# Designing a minibinder against a HIT domain-containing protein

The target is a HIT domain-containing protein from Protostomia.

Target sequence: LEKQSTGFWSDGLKKAMNDPELKLFEDDHITIIKDKYPKAKHHYLVLPKDNIANLKALNSSHIPLLKHMHDKALDLCKNSESKWSFKFGYHAIPSMSHIHLHAISKDFNSTCLKTKKHWNSFNTEYFIESSDLIKKLEIEGSVSYDKAKYDVLLKSNLKCHLCSKELNTIPALKEHLLKHEPS

Starting binder: QNPEEDDDELEDRLEARYLRLLNEFEARRRARRRGGAGSSSSADAEAEAALEEAVVEAYLQYFRV

In silico complex, binder last:
């Protein structure tokens, strides 16, 4: 049903978009902010000003906007002086009713990364790479992600994204990830 | 903080807390809308705002994907 309150969840998104301490870039089409609870040393959100509820709402007419979002995220990340490369993508089934592009450094070294769901949302097929999404829209004109299939991915066993070692817990994973930090 | 809790148990506990806070916030908001402006105190308004902040913070910290 469409019982989503325009006040509560929309207000939370609007507050984040308007927080000047988090805002990094704005033009006529997008806003880029720092994630208030970053899941890595660098974690940015690119928010279109057009109201696009989820990935199913996308079609070929959105491709220029999606490319613009990705290009501006790339520009920002090049200026970050990060030792880590970034990944750029969307969560397959976003919990917010407004799409947003994640630009996140691949260290995943953050106290805000606390749950298996956090890890798996970035490190399984639940994370739809921006270039792959654009390519699929160019070829097929739409995308669709089965919620039941994708929610299972959030409960996947924890696996290091760099060496594929499986870890039993988030604390064990975080300890392991420190071994990958550059000298 | 709970070293014997596995990741699934942690997530269940976080979700249960979030849902309790959300339900309380929505209940207070509905009661305020039904009761009108004359029945609210400054303390009630502050309590509702604090609860809303807790709900938003829990959502942003743990549940936004």
């Amino acid at each position: 049903l469409e019982k989503q309150s325009t006040g509560f969840w929309s207000d939370g998104l609007k507050k984040a978009m308007n927080d000047p301490e988090l805002k990094l870039f704005e033009d006529d089409h997008i806003t880029i902010i720092k994630d208030k609870y970053p899941k890595a040393k660098h974690h940015y959100l690119v928010l279109p000003k057009d109201n696009i509820a989820n990935l199913k709402a996308l079609n070929s007419s959105h491709i220029p906007l999606l490319k613009h979002m990705h290009d501006k995220a790339l520009d920002l990340c090049k200026n970050s002086e990060s030792k880590w490369s970034f990944k750029f993508g969307y969560h397959a089934i976003p919990s917010m009713s407004h799409i947003h592009l994640h630009a996140i450094s691949k260290d995943f070294n953050s106290t805000c990364l606390k749950t298996k769901k956090h890890w798996n949302s970035f490190n399984t097929e639940y994370f739809i790479e921006s270039s792959d999404l654009i390519k699929k829209l160019e070829i097929e004109g739409s995308v669709s992600y089965d919620k039941a299939k994708y929610d299972v991915l959030l409960k996947s066993n924890l696996k290091c994204h760099l060496c594929s070692k499986e870890l039993n817990t988030i604390p064990a994973l975080k300890e392991h990830l420190l071994k990958h930090e550059p000298s | 903080q709970n070293p014997e809790e596995d990741d699934d148990e942690l997530e269940d506990r976080l979700e249960a807390r979030y849902l309790r806070l959300l339900n309380e916030f929505e209940a207070r908001r509905r009661a305020r809308r039904r009761g009108g402006a004359g029945s609210s105190s400054s303390a009630d308004a502050e309590a509702e705002a604090a609860l809303e902040e807790a709900v938003v913070e829990a959502y942003l910290q743990y549940f936004r994907v």

All structures and binding effects here are computational predictions, not measurements.

## The second helix and the C-terminal tail

The first variant combines the binder swaps V55L, Y59S and Q61W, and ranks below the starting design, which remains the baseline. Originally, V55 rests on target F8, Y59 on target W9 and M96, and Q61 on target Y37. Losing the Y59 ring could be costly, but the variant cannot be placed reliably, so the cause is uncertain.

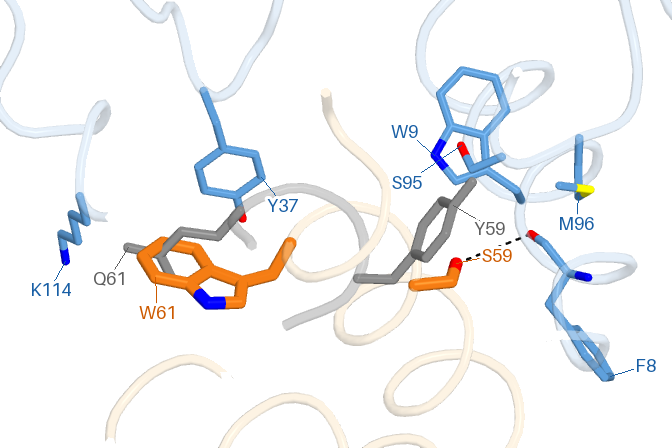
Y59S and Q61W near target W9, Y37 and M96, with old side chains gray, new ones orange and target residues blue. In every panel, a dashed line is a polar contact in that particular model; the text counts only contacts that most of the models share.

A27P, Q61T and V65I together score level with the baseline and are dropped. Position 27 makes no lasting contact, T61 trades target Y37 for target K114, and the larger I65 adds target H91, H118 and Y126. The binder also shifts and loses E57's salt bridge to target K36, so gains and losses may cancel.

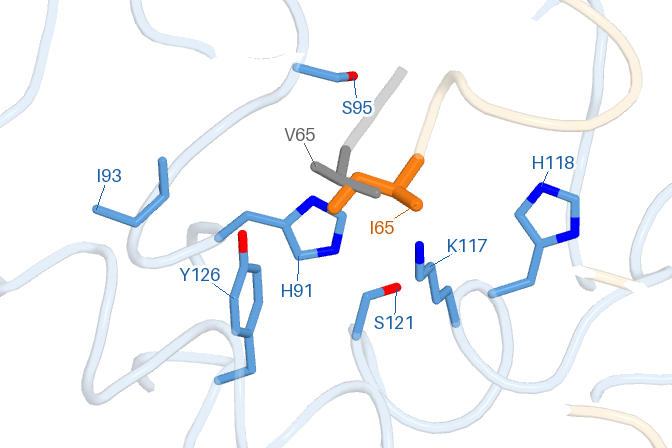
V65I among target H91, H118, S121 and Y126.

The combination E11D, F25I and V65M underperforms in silico. In the baseline, E11 hydrogen-bonds to the backbone of target K116 and K117, F25 touches target F8, and V65 touches target S121. A shorter aspartate might miss those bonds, though there is no dependable pose to check.

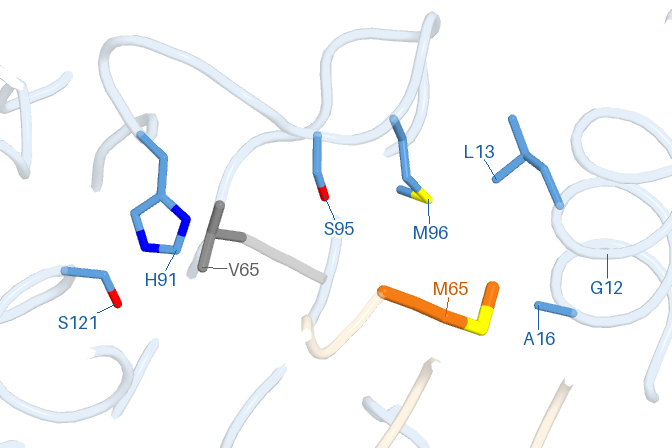
V65M, overlaid on the baseline's pose, near target H91, S95 and S121.

Pairing L10Y with V65I is predicted to strengthen binding, and both carry forward. Position 10 only grazes the target around K114, before and after. Isoleucine keeps valine's contact with target S121 and adds target H91, K117, H118 and Y126. Fuller packing is a plausible reason, although V65I brings no net gain alongside A27P and Q61T.

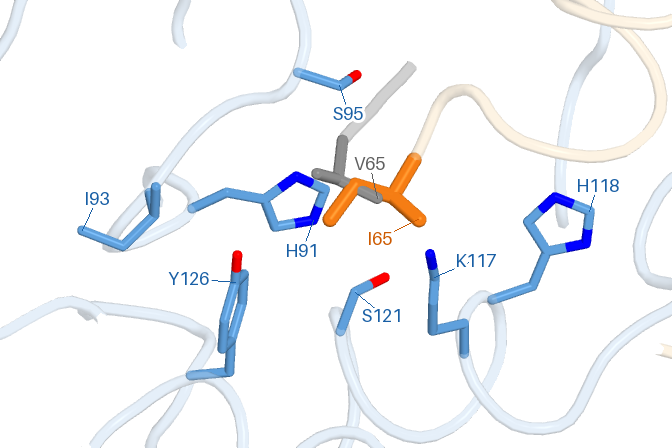
V65I beside target H91, K117, H118 and Y126.

## Facing target F8, W9 and Y37

E11N, F25V and L60F rank lower as a set. V25 still meets target F8, and F60 extends beyond target Y37 to W9 and M96. However, N11 loses the hydrogen bond to the target K116 backbone, and binder Y18 leaves target W9. These losses may outweigh the extra aromatic packing.

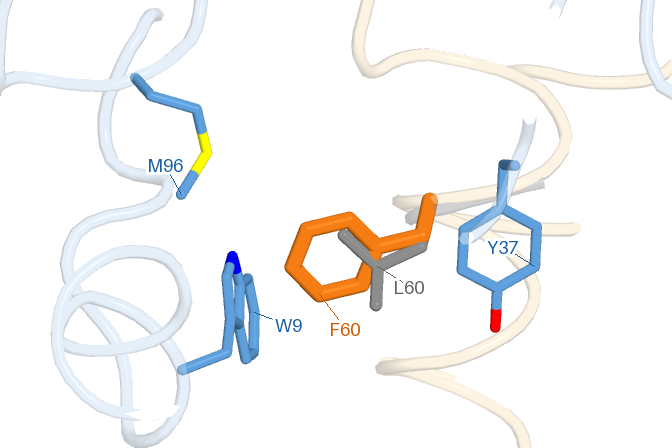
L60F with target W9, Y37 and M96.

V56K alone leaves predicted binding essentially unchanged and is not kept. Lysine's long chain lies against target W9, which valine only brushes, but binder Y18 loses its contact with that same residue.

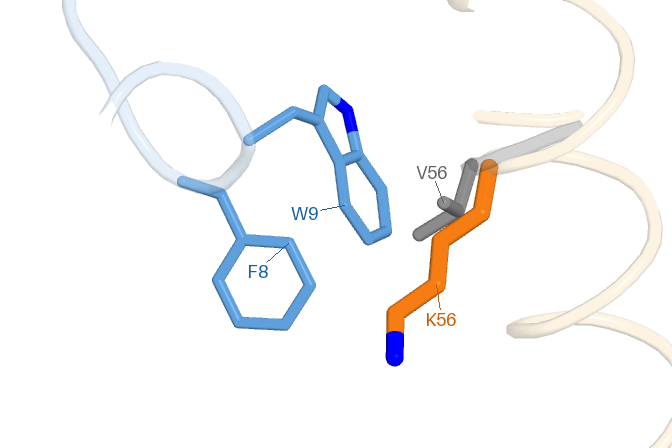
V56K next to target F8 and W9.

With A45L and Q61T added, V56K outperforms the baseline in silico, and all three are adopted. K56 again lies on target W9, T61 moves from target Y37 to target K114, and position 45 stays off the interface. Since V56K alone is neutral, the gain seems to need at least one partner, but the contacts do not settle which.

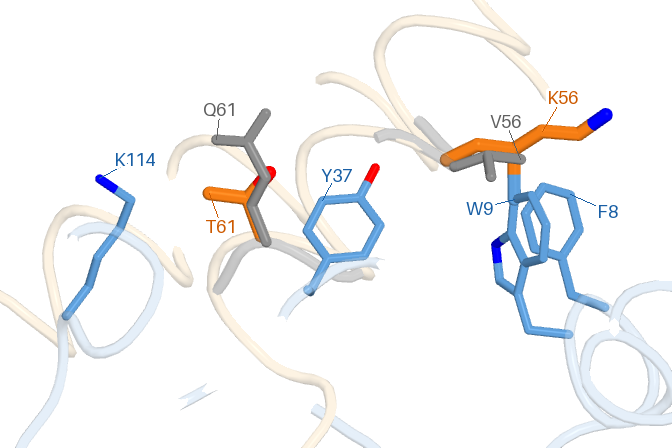
Q61T and V56K with target W9, Y37 and K114.

The single swap Y59W is predicted to bind more tightly and joins the baseline. Tyrosine contacts target W9 and hydrogen-bonds to the target S95 backbone, whereas tryptophan spreads across target Q4, W9, S95 and M96. The broader ring probably fills this partly hydrophobic surface better. Binder I65 also regains a backbone-to-backbone hydrogen bond with target S95.

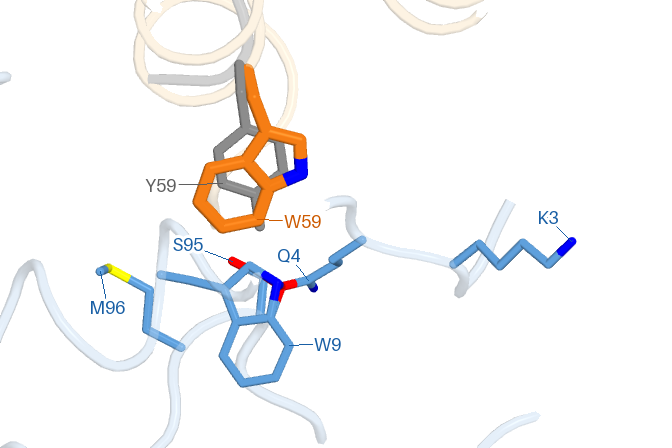
Y59W among target Q4, W9, S95 and M96.

A variant with E57S, L60I and R64K scores far below the baseline. I60 still touches target Y37, and K64 keeps the salt bridge to target D35. Serine, however, loses both glutamate's hydrogen bond and its packing with target Y37, and I65 loses its backbone pairing with target S95. Either loss could matter, and the two conservative swaps may contribute.

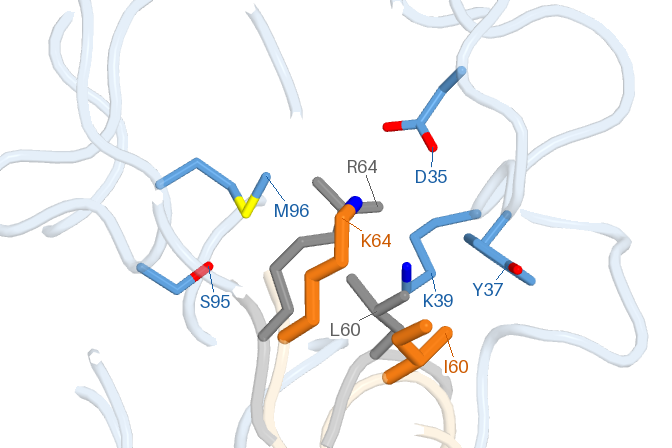
R64K and L60I near target D35, Y37 and K39.

F25W with V55A ranks about even, so the baseline stands. Position 25, by now out of steady contact, stays that way as tryptophan. A55 picks up target W9, while E11 loses its hydrogen bond to the target K117 backbone.

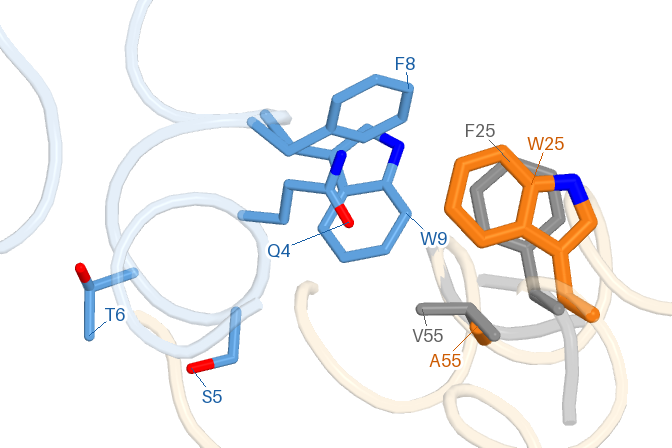
V55A and F25W with target F8 and W9.

F25W, E26L and V55A together rank higher and become the new baseline. L26 reaches target F8, where glutamate has no lasting contact. W25 now engages target F8 and W9, and binder A55 and Y18 also meet target W9. Only E26L separates this variant from the previous one, so it earns the credit in this background, probably by completing a hydrophobic cluster around the two target rings.

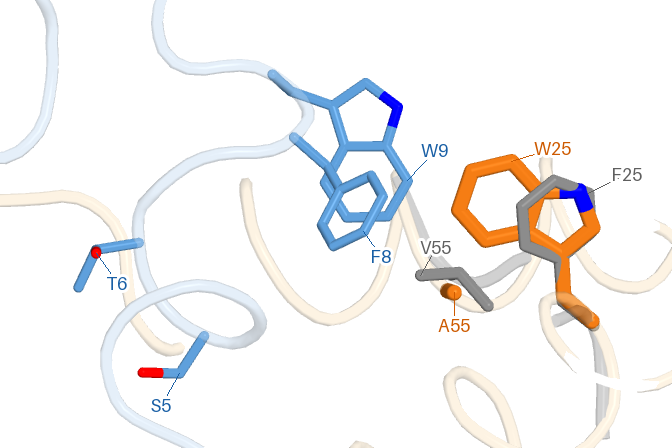
F25W and V55A beside target S5, F8 and W9.

## The second helix's charges and aromatic end

Y62H plus F63Y is predicted to weaken binding. Position 62 gives up packing on target K114 for a hydrogen bond from its backbone to target H118, and position 63 remains a glancing contact. I65 also loses its backbone pairing with target S95. The new polar contacts apparently fail to compensate.

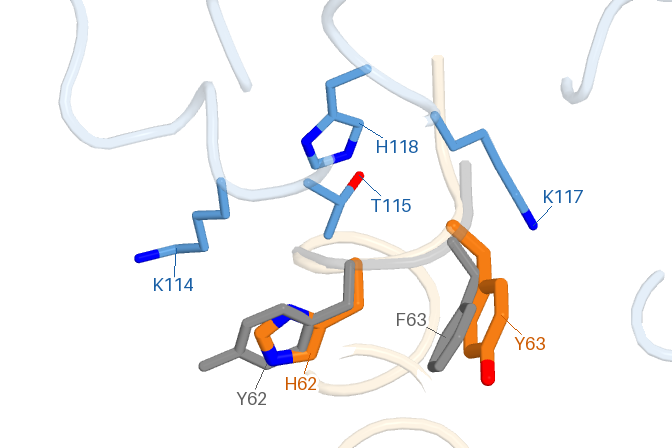
Y62H and F63Y near target K114, K117 and H118.

Swapping in two glutamates, K56E and L60E, ranks far lower. The positions still touch target W9 and Y37, respectively, but E57's hydrogen bond to target Y37 disappears, as does I65's backbone pairing. Burying carboxylates against aromatic rings is generally costly, and crowding them around binder E57 may add repulsion.

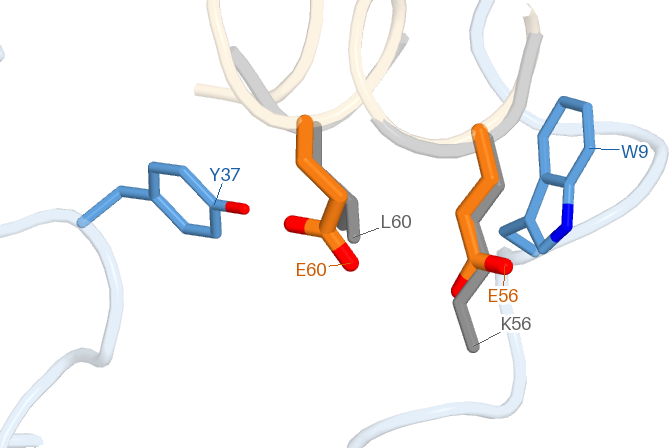
K56E and L60E against target W9 and Y37.

## The first helix and target K114 to K117

D7E, E11L and K56E together underperform in silico. E7 keeps the hydrogen bond to the target I170 backbone, and E56 stays on target W9. L11 still touches target T115, but its side chain cannot hydrogen-bond to the backbone of target K116 and K117. That is a likely cost, consistent with the earlier E11 swaps, though none isolates it.

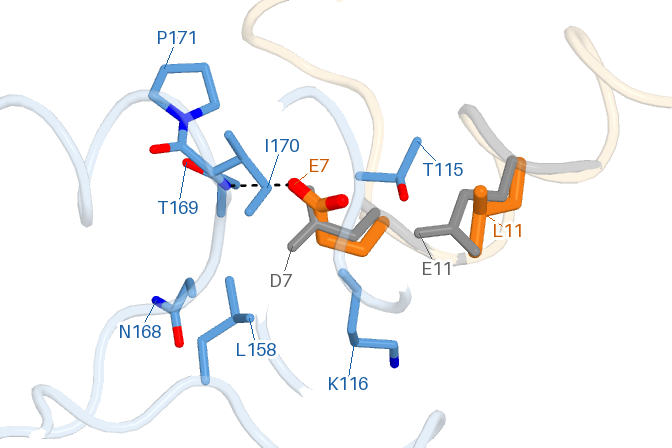
D7E and E11L with target T115, K116, T169 and I170.

Y10F, N23R and A54Q make no appreciable difference in silico and are left out. F10 skims target K114 and T115 as tyrosine does, position 23 moves a faint contact from target Q4 to target L1, and position 54 has no stable partner. Such peripheral positions seem tolerant.

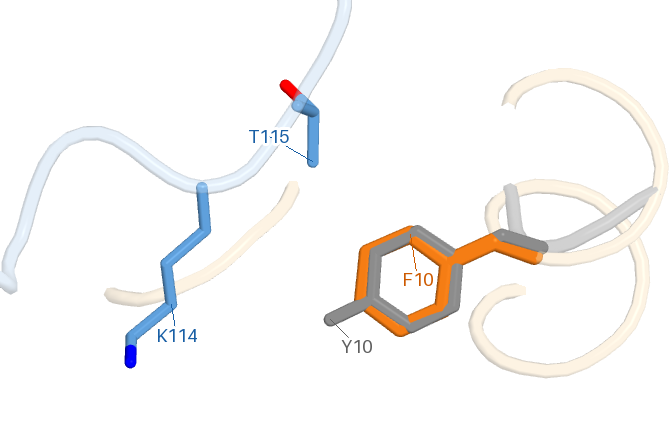
Y10F beside target K114 and T115.

Combining Q1S, D8I and E52P is predicted to weaken binding sharply. In the baseline, Q1 touches target P171, D8 forms a salt bridge with target K116, and E52 brushes target W9. Isoleucine removes the bridging charge and proline may disrupt the second helix, but without a trustworthy pose both explanations are tentative.

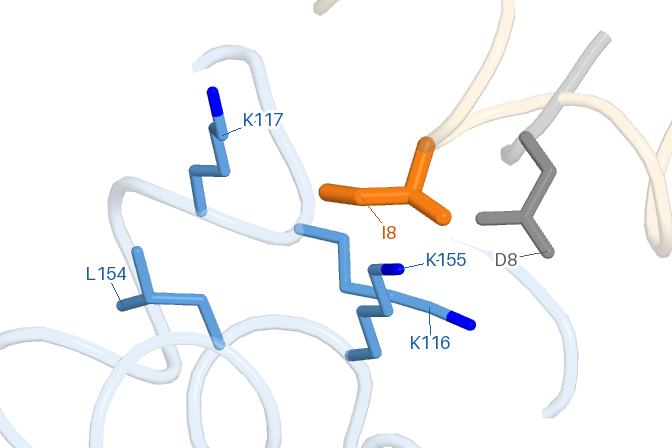
D8I near target K116 and K117.

## Both helices around target W9

L22V, K56I and W59T score far below the baseline. V22 keeps target F8 but loses target Q4, and I56 moves from target W9 to target F8. T59 retains only target W9, giving up target S95, M96 and a hydrogen bond to the target S5 backbone. A need for a large ring at 59 would fit this result, Y59W and the Y59S variant, although the other swaps may share the blame.

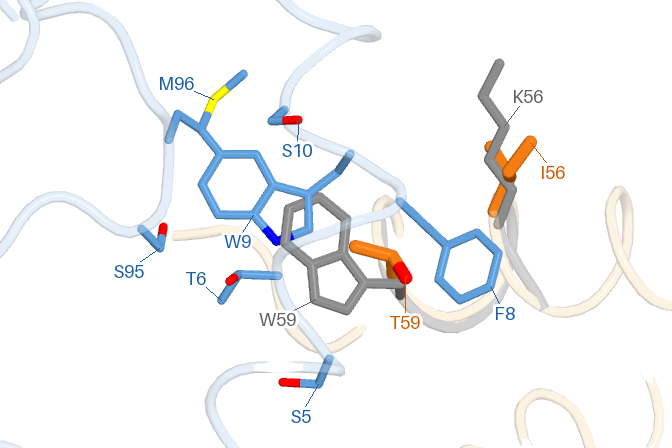
W59T and K56I with target F8, W9, S95 and M96.

## The whole interface

The best design carries L10Y, F25W, E26L, A45L, V55A, V56K, Y59W, Q61T and V65I. It ranks far above the start, with a confidently predicted interface.

Final binder: QNPEEDDDEYEDRLEARYLRLLNEWLARRRARRRGGAGSSSSADLEAEAALEEAAKEAWLTYFRI

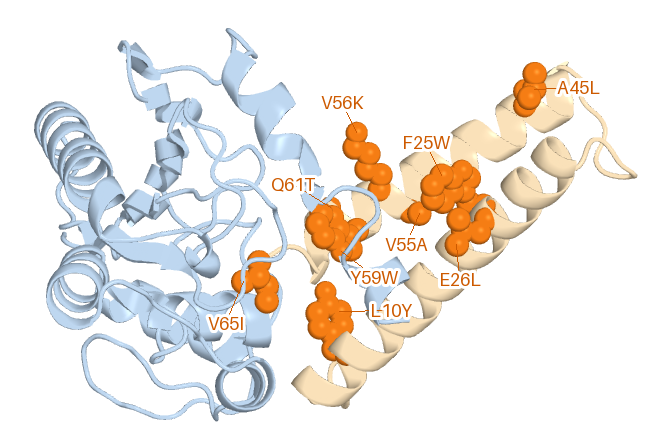
The final complex, with the target pale blue, the binder pale orange and side chains changed from the start as orange spheres.

The predictions favor a binder that surrounds target F8 and W9 with hydrophobic surface. The clearest evidence is for tryptophan at 59, which also covers target S95 and M96, and for leucine at 26 alongside W25 and A55. Binder Y18, L22 and K56 complete this patch.

Support elsewhere comes from combined swaps and is less certain. The favored first helix has acidic side chains at 7, 8 and 11, engaging target K116 and the backbone of target K117 and I170. The second helix places E57 and L60 on target Y37, and T61 and Y62 on target K114. In the tail, R64 pairs with target D35, while the hydrophobic I65 rests on target H91 and L154 and bonds through its backbone to target S95.

The predictions argue against a small residue at 59, glutamates at both 56 and 60, and combinations that remove the polar contacts of D8, E11 or E57.